An arginine on a loop of the target faces several light-chain residues of the starting antibody Fv. The target is a bacterial DNA binding domain of the excisionase family.

Target: MDKEYQREDEIMTISEVAKYLKISEVTTYKFVQEGKIQGFKVGRHWRVKRSDLVEFIEKQRRVEPT

Starting Fv: VH: EVQLQQSGAELVRPGALVKLSCKASGFSITDYSMHWVKQRPEQGLEWIGRIFAEDNELIYDPKFQGKASITADTSSNTAYLQLSSLTSEDTAVYYCARLYSSGDEYKFDYWGQGTSVTVSS VL: DIQMTQSPASLSVSVGETVTITCRASENIDNELAWYQQKQGKSPQLLVYAASNLADGVPSRFSGSGSGTQYSLKINSLQSEDFGNYYCQHASLFEPNTFGGGTKLEIK

This is the structural model for those sequences.
Amino acid sequence: MDKEYQREDEIMTISEVAKYLKISEVTTYKFVQEGKIQGFKVGRHWRVKRSDLVEFIEKQRRVEPT
Amino acid sequence: EVQLQQSGAELVRPGALVKLSCKASGFSITDYSMHWVKQRPEQGLEWIGRIFAEDNELIYDPKFQGKASITADTSSNTAYLQLSSLTSEDTAVYYCARLYSSGDEYKFDYWGQGTSVTVSS
Amino acid sequence: DIQMTQSPASLSVSVGETVTITCRASENIDNELAWYQQKQGKSPQLLVYAASNLADGVPSRFSGSGSGTQYSLKINSLQSEDFGNYYCQHASLFEPNTFGGGTKLEIK
């Protein structure tokens, strides 16, 4: 059913991503600008799909801590 | 409660160096960019530059490169503006301000009270 | 750097009149614009951010508008406490935060 896809369609601002990750907006902006977090622009402003944020988190989990 | 408390007035001679402080309370300067603004007597506001203390990232207006040096001390939650080779053109009130950001909306929501610097011979 | 051109440089108007101050950016700034009021001897105070959002505690007679490169601050029914200086600013997280040249508002 198409409803399952709607949970992954949330569009987040830099501020929202930063709050979610508990990091600064400057650091978040750098991650998005550098492509570490996949994002896209609307005018001058970055946006991040929640699914792409989840993908970033999964990449961080693959690096085993000591 | 958010506050920015700036250091006291300075009376200095030409060629000297001065270091102004801006102590933050109610927030950590590692979470916001801290900005400095110059206002000469009866003149407009001139943006000097800013620091993001978490990664020591600096941006200056080209007019102030070589004149201004912005630093921060996260342990004391204080931003600094150093002005070198002072001339009469540096006589001004200097403000610090915090940039607040939420969802691409940016504003200087809190300002320090200003520090008067007077350069006289 | 983005240049902010503010006009007029000064206005002399009566209480009760409506005034408009304009600000032009040298390139599209996508509503990254703030307006400040500064009373003599005081720090600037935020009036408007994101081109049209009124800051907390600011009277509703103030309003901001515009998009792209052109922005305005409007003061309806001017009050005597509204005299002072007004500045527009390109407000940005990652770029220089350039101010306009200012507008001195004098009450007749």

All structures and binding outcomes here are computer predictions, not measurements. Numbering runs sequentially along each chain. Binder residues are marked heavy or light; unmarked residues are the target's. The site spans helical residues from Glu25 to Glu34, the loop residue Arg44, and a strand carrying His45 and Arg47. Each variant is built on and compared with the reference, the best design so far.

Q: Heavy Asp104 in CDR-H3 rests against His45 and forms a salt bridge with Arg47. Is the D104E variant predicted to be a stronger binder than the starting design, or a weaker one?

A: A stronger binder, and it becomes the reference. Heavy Glu104 keeps both contacts and adds a hydrogen bond to His45, probably because the same charge now reaches farther. Elsewhere, light Phe94 meets Glu25, while heavy Ser101 loses its hydrogen bond to that residue.

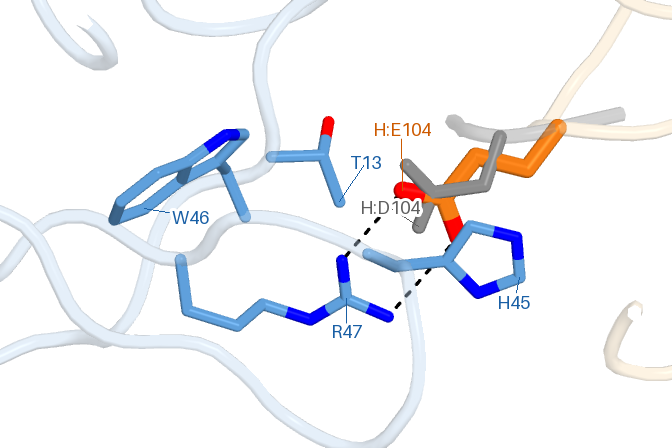
Heavy D104E near His45 and Arg47, with the old side chain gray, the new one orange and target residues blue. Each close-up shows one of several predicted models, with close polar atoms joined by dashes; the text follows the consensus of the predictions, so the two can differ.

Q: Heavy Glu104 holds His45 and Arg47, while light Asp30 in CDR-L1 touches His45 and hydrogen-bonds to the Arg44 backbone. Do heavy E104S and light D30Y give better predicted affinity?

A: No, far poorer. The model finds no reliable placement for the variant. Removing two acids from beside an arginine-rich patch is a plausible cause, though their shares cannot be separated.

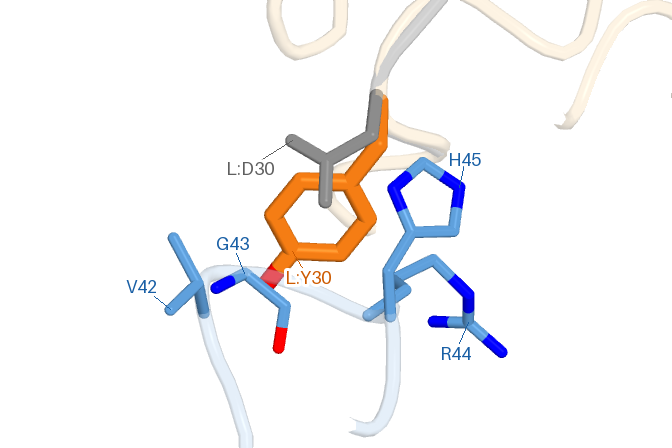
Light D30Y near Arg44 and His45, with the variant overlaid on the earlier pose.

Q: Light Asp30 contacts Arg44 and His45, and light Leu93 in CDR-L3 lies against Glu25 and Val26. In the model, do light D30S and L93F tighten or loosen the complex?

A: They loosen it. Light Ser30 keeps the backbone hydrogen bond but leaves His45, and light Phe93 touches only Val26. Heavy Asp55 also lets go of Thr27, so the loss may reflect a poorer fit across the site.

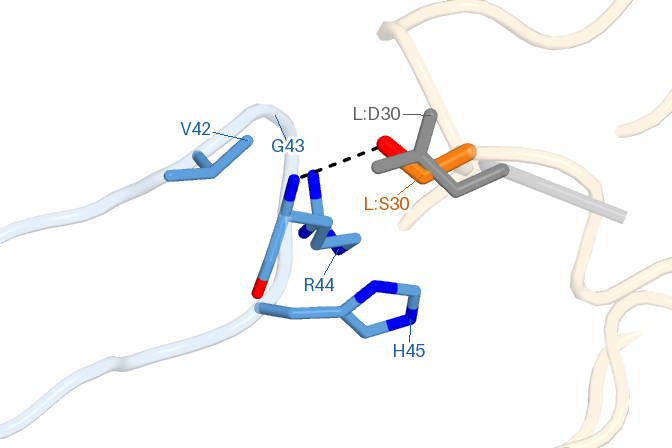
Light D30S beside Arg44 and His45.

Q: Heavy Asp55 in CDR-H2 hydrogen-bonds to Ser24 and Thr27 and touches Val26; heavy Ser101 grazes Glu25. Do heavy D55L and S101A make a stronger or weaker predicted binder?

A: A much weaker one, with no dependable pose. Leucine cannot make the aspartate's hydrogen bonds and may offer too little in exchange, although the alanine could also contribute.

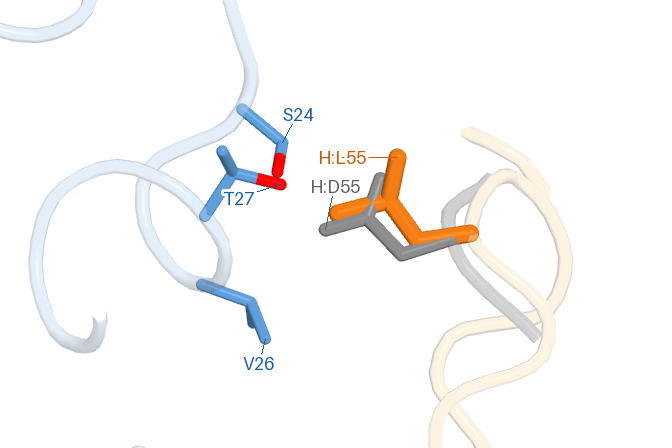
Heavy D55L near Ser24, Val26 and Thr27, superimposed on the earlier pose.

Q: Heavy Glu57 leans on Val26, and heavy Glu104 engages His45 and Arg47. Do heavy E57L and E104D improve the computed affinity?

A: No, it falls sharply, and the binder's position becomes uncertain. Shortening heavy Glu104 undoes the earlier gain, while leucine removes an acid near Lys30. Both may count.

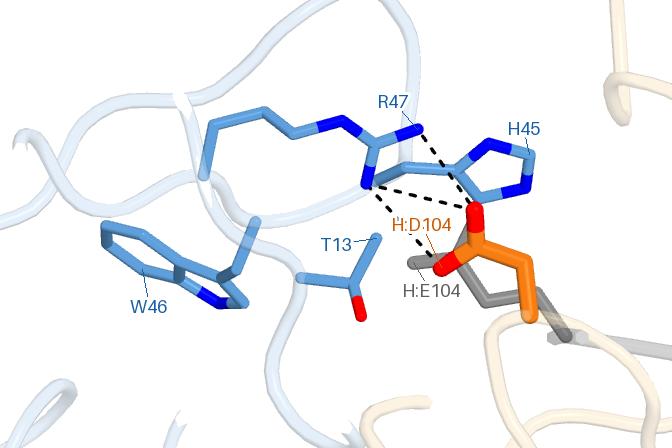
Heavy E104D alongside His45 and Arg47.

Q: Light Leu93 sits against Glu25 and Val26. Does light L93W tighten or loosen the modelled complex?

A: It loosens it greatly, leaving no convincing pose. This substitution acts alone, and the likely explanation is that an indole ring is too bulky to fit against the helix here.

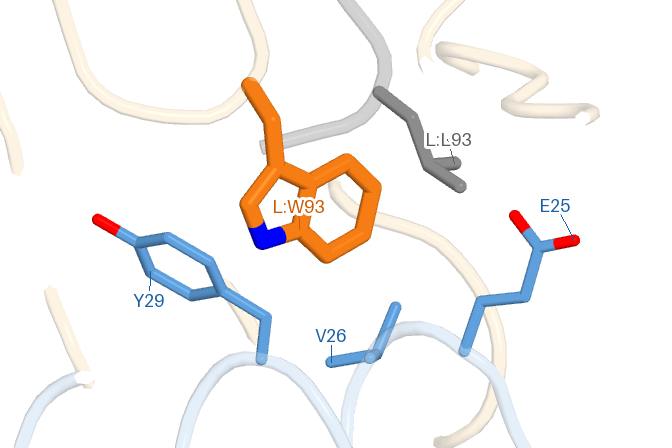
Light L93W with Glu25, Val26 and Tyr29.

Q: Heavy Arg50 brushes Val26, and light Phe94 covers Ile14, Glu25 and Tyr29. With heavy R50F and light F94I, is the binder expected to be stronger or weaker?

A: Weaker. Heavy Phe50 makes no lasting contact, and light Ile94 keeps only Tyr29. Heavy Glu57 gains a salt bridge to Lys30, but heavy Asp55 loses hydrogen bonds to Ser24 and the Thr27 backbone. The losses apparently outweigh the gains.

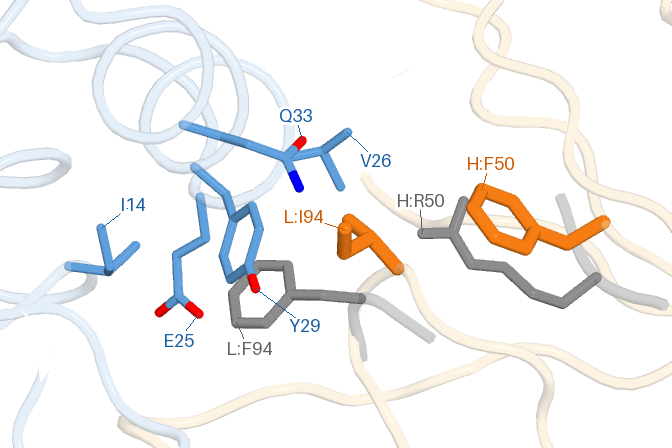
Light F94I and heavy R50F near Ile14, Glu25, Val26 and Tyr29.

Q: Heavy Asp55 bonds to Ser24 and Thr27, and light Glu27 pairs with Arg44. Do heavy D55N and light E27D give better predicted affinity?

A: No, poorer. Light Asp27 preserves the salt bridge, whereas heavy Asn55 has no stable hold on the target. That suggests the amide is the costlier change, without proving it.

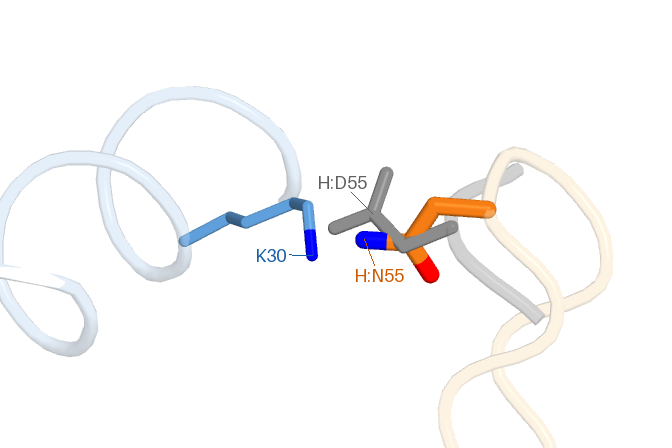
Heavy D55N near Lys30, with the old binder overlaid on the new pose.

Q: Light Asp30 touches His45 and bonds to the Arg44 backbone. Does light D30N alone tighten or loosen the computed complex?

A: It loosens it severely, and no trustworthy pose emerges. Asparagine is nearly the same size, which points to the lost charge. The serine variant also lacked that charge and suffered less, however, so charge is probably only part of the explanation.

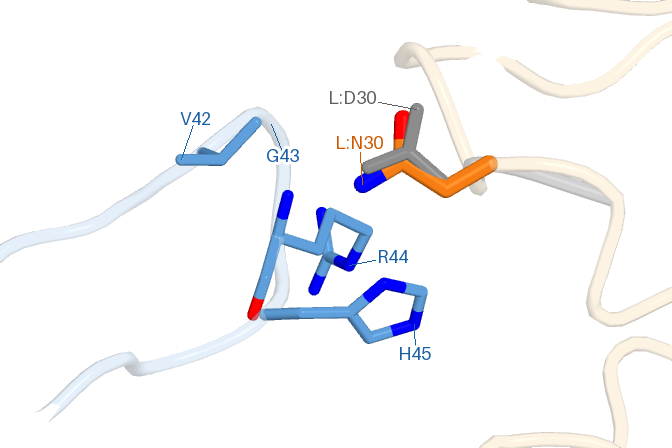
Light D30N near Arg44 and His45, placed on the earlier pose.

Q: Heavy Ser101 only skims Glu25, while light Phe94 contacts Ile14, Glu25 and Tyr29. Do heavy S101G and light F94Y yield a stronger or weaker binder in the model?

A: A weaker one. Heavy Gly101 has no steady partner and light Tyr94 retains just Tyr29, although heavy Tyr106 picks up a hydrogen bond to Glu25. The added hydroxyl may fit poorly, or glycine may make CDR-H3 too flexible.

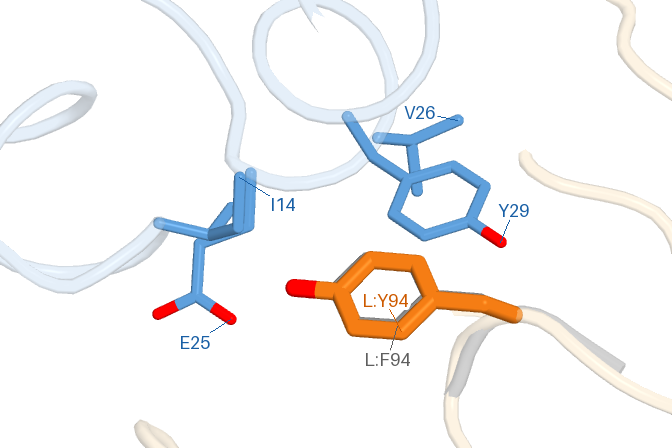
Light F94Y among Ile14, Glu25, Val26 and Tyr29.

Q: Heavy Asp55 contacts Ser24, Val26 and Thr27; light Phe94 contacts Ile14, Glu25 and Tyr29. Do heavy D55W and light F94A give better predicted affinity?

A: Yes, better, and this variant is the new reference. The pose shifts. Heavy Trp55 lies across Val26, Thr27 and Lys30, and light Ala94 keeps Tyr29. Heavy Phe52 leaves Ser24 for Tyr29 and Lys30, heavy Asp31 reaches Ser24, and heavy Glu104 loses its hydrogen bond to His45. Broad packing on the helix seems to replace polar bonds, perhaps with alanine making room, but neither substitution is tested alone.

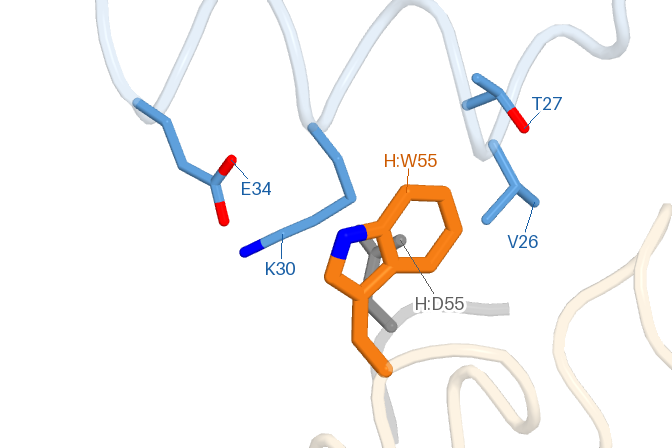
Heavy D55W near Val26, Thr27 and Lys30, with the old binder superimposed on the new pose.

Q: Heavy Tyr32 in CDR-H1 grazes Val26, and light Leu93 now rests on Tyr29. Do heavy Y32W and light L93V tighten or loosen the modelled complex?

A: They loosen it considerably. Both new residues keep the same partners, and light Asp30 even regains its bond to the Arg44 backbone. The contacts do not explain this loss.

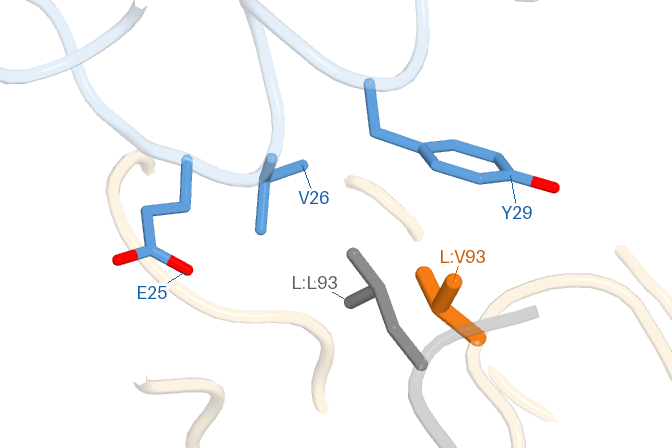
Light L93V beside Glu25, Val26 and Tyr29.

Q: Heavy Trp55 spans Val26, Thr27 and Lys30; heavy Tyr106 has no consistent target contact. Is the variant with heavy W55L and Y106A predicted to bind more strongly or more weakly?

A: Far more weakly. Heavy Leu55 reaches only Lys30, heavy Phe52 loses Tyr29 and Lys30, and heavy Asp31 loses Ser24. Leucine probably covers too little of the helix. Heavy Ala106 stays clear of the target, but could alter the shape of its loop.

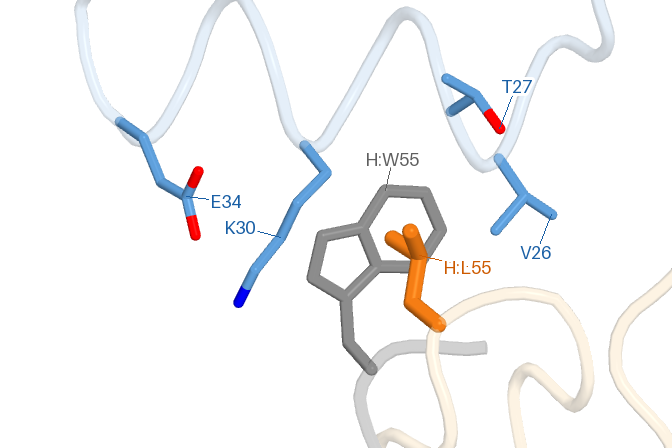
Heavy W55L facing Val26, Thr27 and Lys30.

Q: Heavy Phe52 packs against Val26, Tyr29 and Lys30. Does heavy F52L improve the computed affinity?

A: No, it is about equal, so the reference stands. Heavy Leu52 gives up Tyr29 but keeps the others, while heavy Glu104 gains contact with Ile14 and a hydrogen bond to the Trp46 backbone. A nonpolar side chain seems sufficient here, with or without a ring.

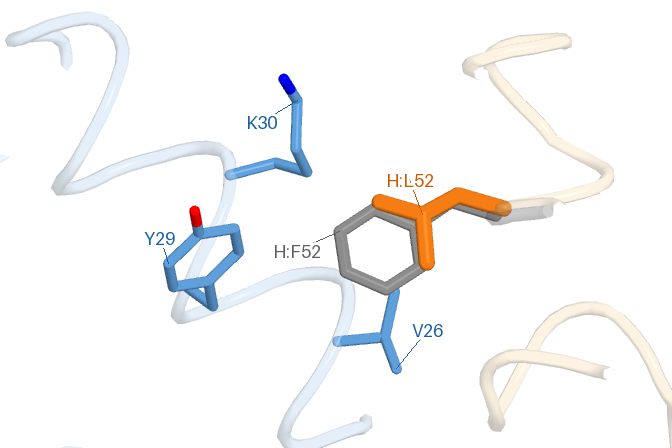
Heavy F52L against Val26, Tyr29 and Lys30.

Q: Heavy Glu57 lies along Lys30 and forms a salt bridge with it; heavy Gly103 makes a backbone hydrogen bond to Ser15. In the model, do heavy E57D and G103S tighten or loosen the complex?

A: They tighten it, and both are carried forward. Heavy Asp57 keeps the salt bridge, heavy Ser103 keeps the backbone bond, and light Asp30 gains a salt bridge to Arg44. Less flexible residues may steady the loops, though the credit cannot be divided.

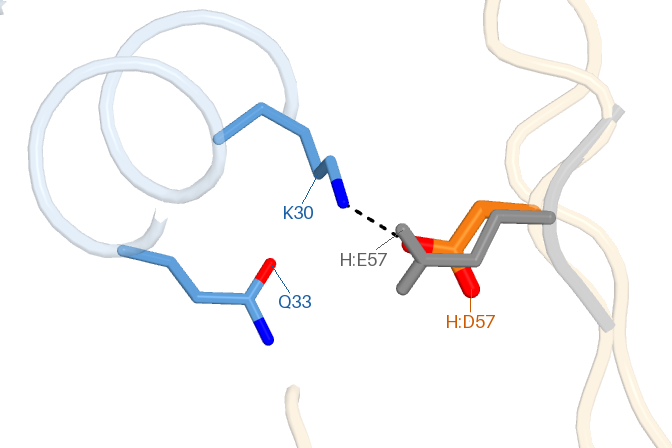
Heavy E57D near Lys30 and Gln33.

Q: Heavy Trp55 now covers Thr27, Lys30 and Phe31, and heavy Glu104 contacts His45 and Arg47. Do heavy W55D and E104D make a stronger or weaker predicted binder?

A: A weaker one. Heavy Asp104 keeps the same contacts. Heavy Asp55 pairs with Lys30 but sits near the like charge of Glu34, and light Asp30 trades its Arg44 salt bridge for a backbone bond. Lost packing and charge repulsion are plausible causes, and the shorter heavy Asp104 may add to them.

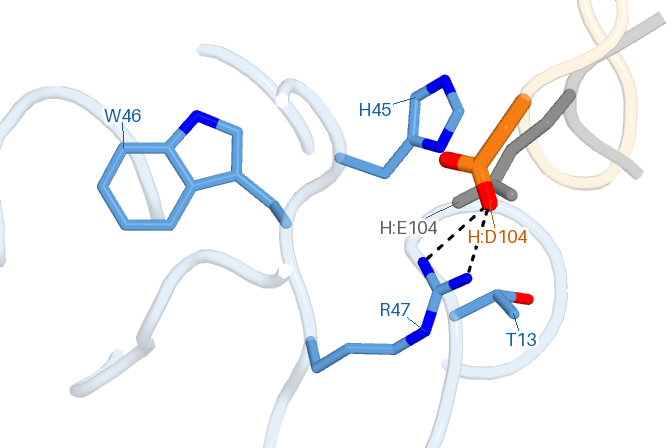
Heavy E104D next to His45 and Arg47.

The best design overall carries heavy D55W, E57D, G103S and D104E with light F94A. It is predicted to bind far better than the start, with moderate confidence in its interface.

Final Fv: VH: EVQLQQSGAELVRPGALVKLSCKASGFSITDYSMHWVKQRPEQGLEWIGRIFAEWNDLIYDPKFQGKASITADTSSNTAYLQLSSLTSEDTAVYYCARLYSSSEEYKFDYWGQGTSVTVSS VL: DIQMTQSPASLSVSVGETVTITCRASENIDNELAWYQQKQGKSPQLLVYAASNLADGVPSRFSGSGSGTQYSLKINSLQSEDFGNYYCQHASLAEPNTFGGGTKLEIK

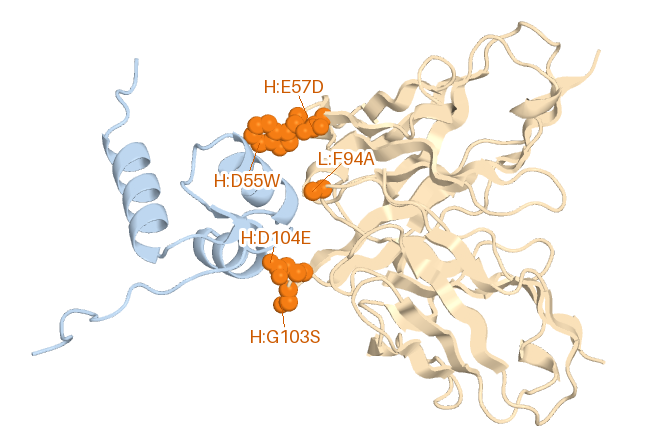
The final complex, with the target pale blue, the binder pale orange and side chains that differ from the start as orange spheres.

The predictions favor acids facing the target's basic patch: light Glu27, Asp30, Glu32 and Glu95 around Arg44, and glutamate rather than aspartate at heavy 104 for His45 and Arg47. On the helix they favor tryptophan at heavy 55, paired with alanine at light 94, along with phenylalanine or leucine at heavy 52 and an acid at heavy 57 for Lys30. Aspartate serves well there in combination with heavy Ser103, whose backbone bonds to Ser15.

They argue against tryptophan or other departures from leucine at light 93, and against uncharged replacements for light Asp30. Leucine and asparagine at heavy 55 also look best avoided, although the evidence at that position comes entirely from paired substitutions.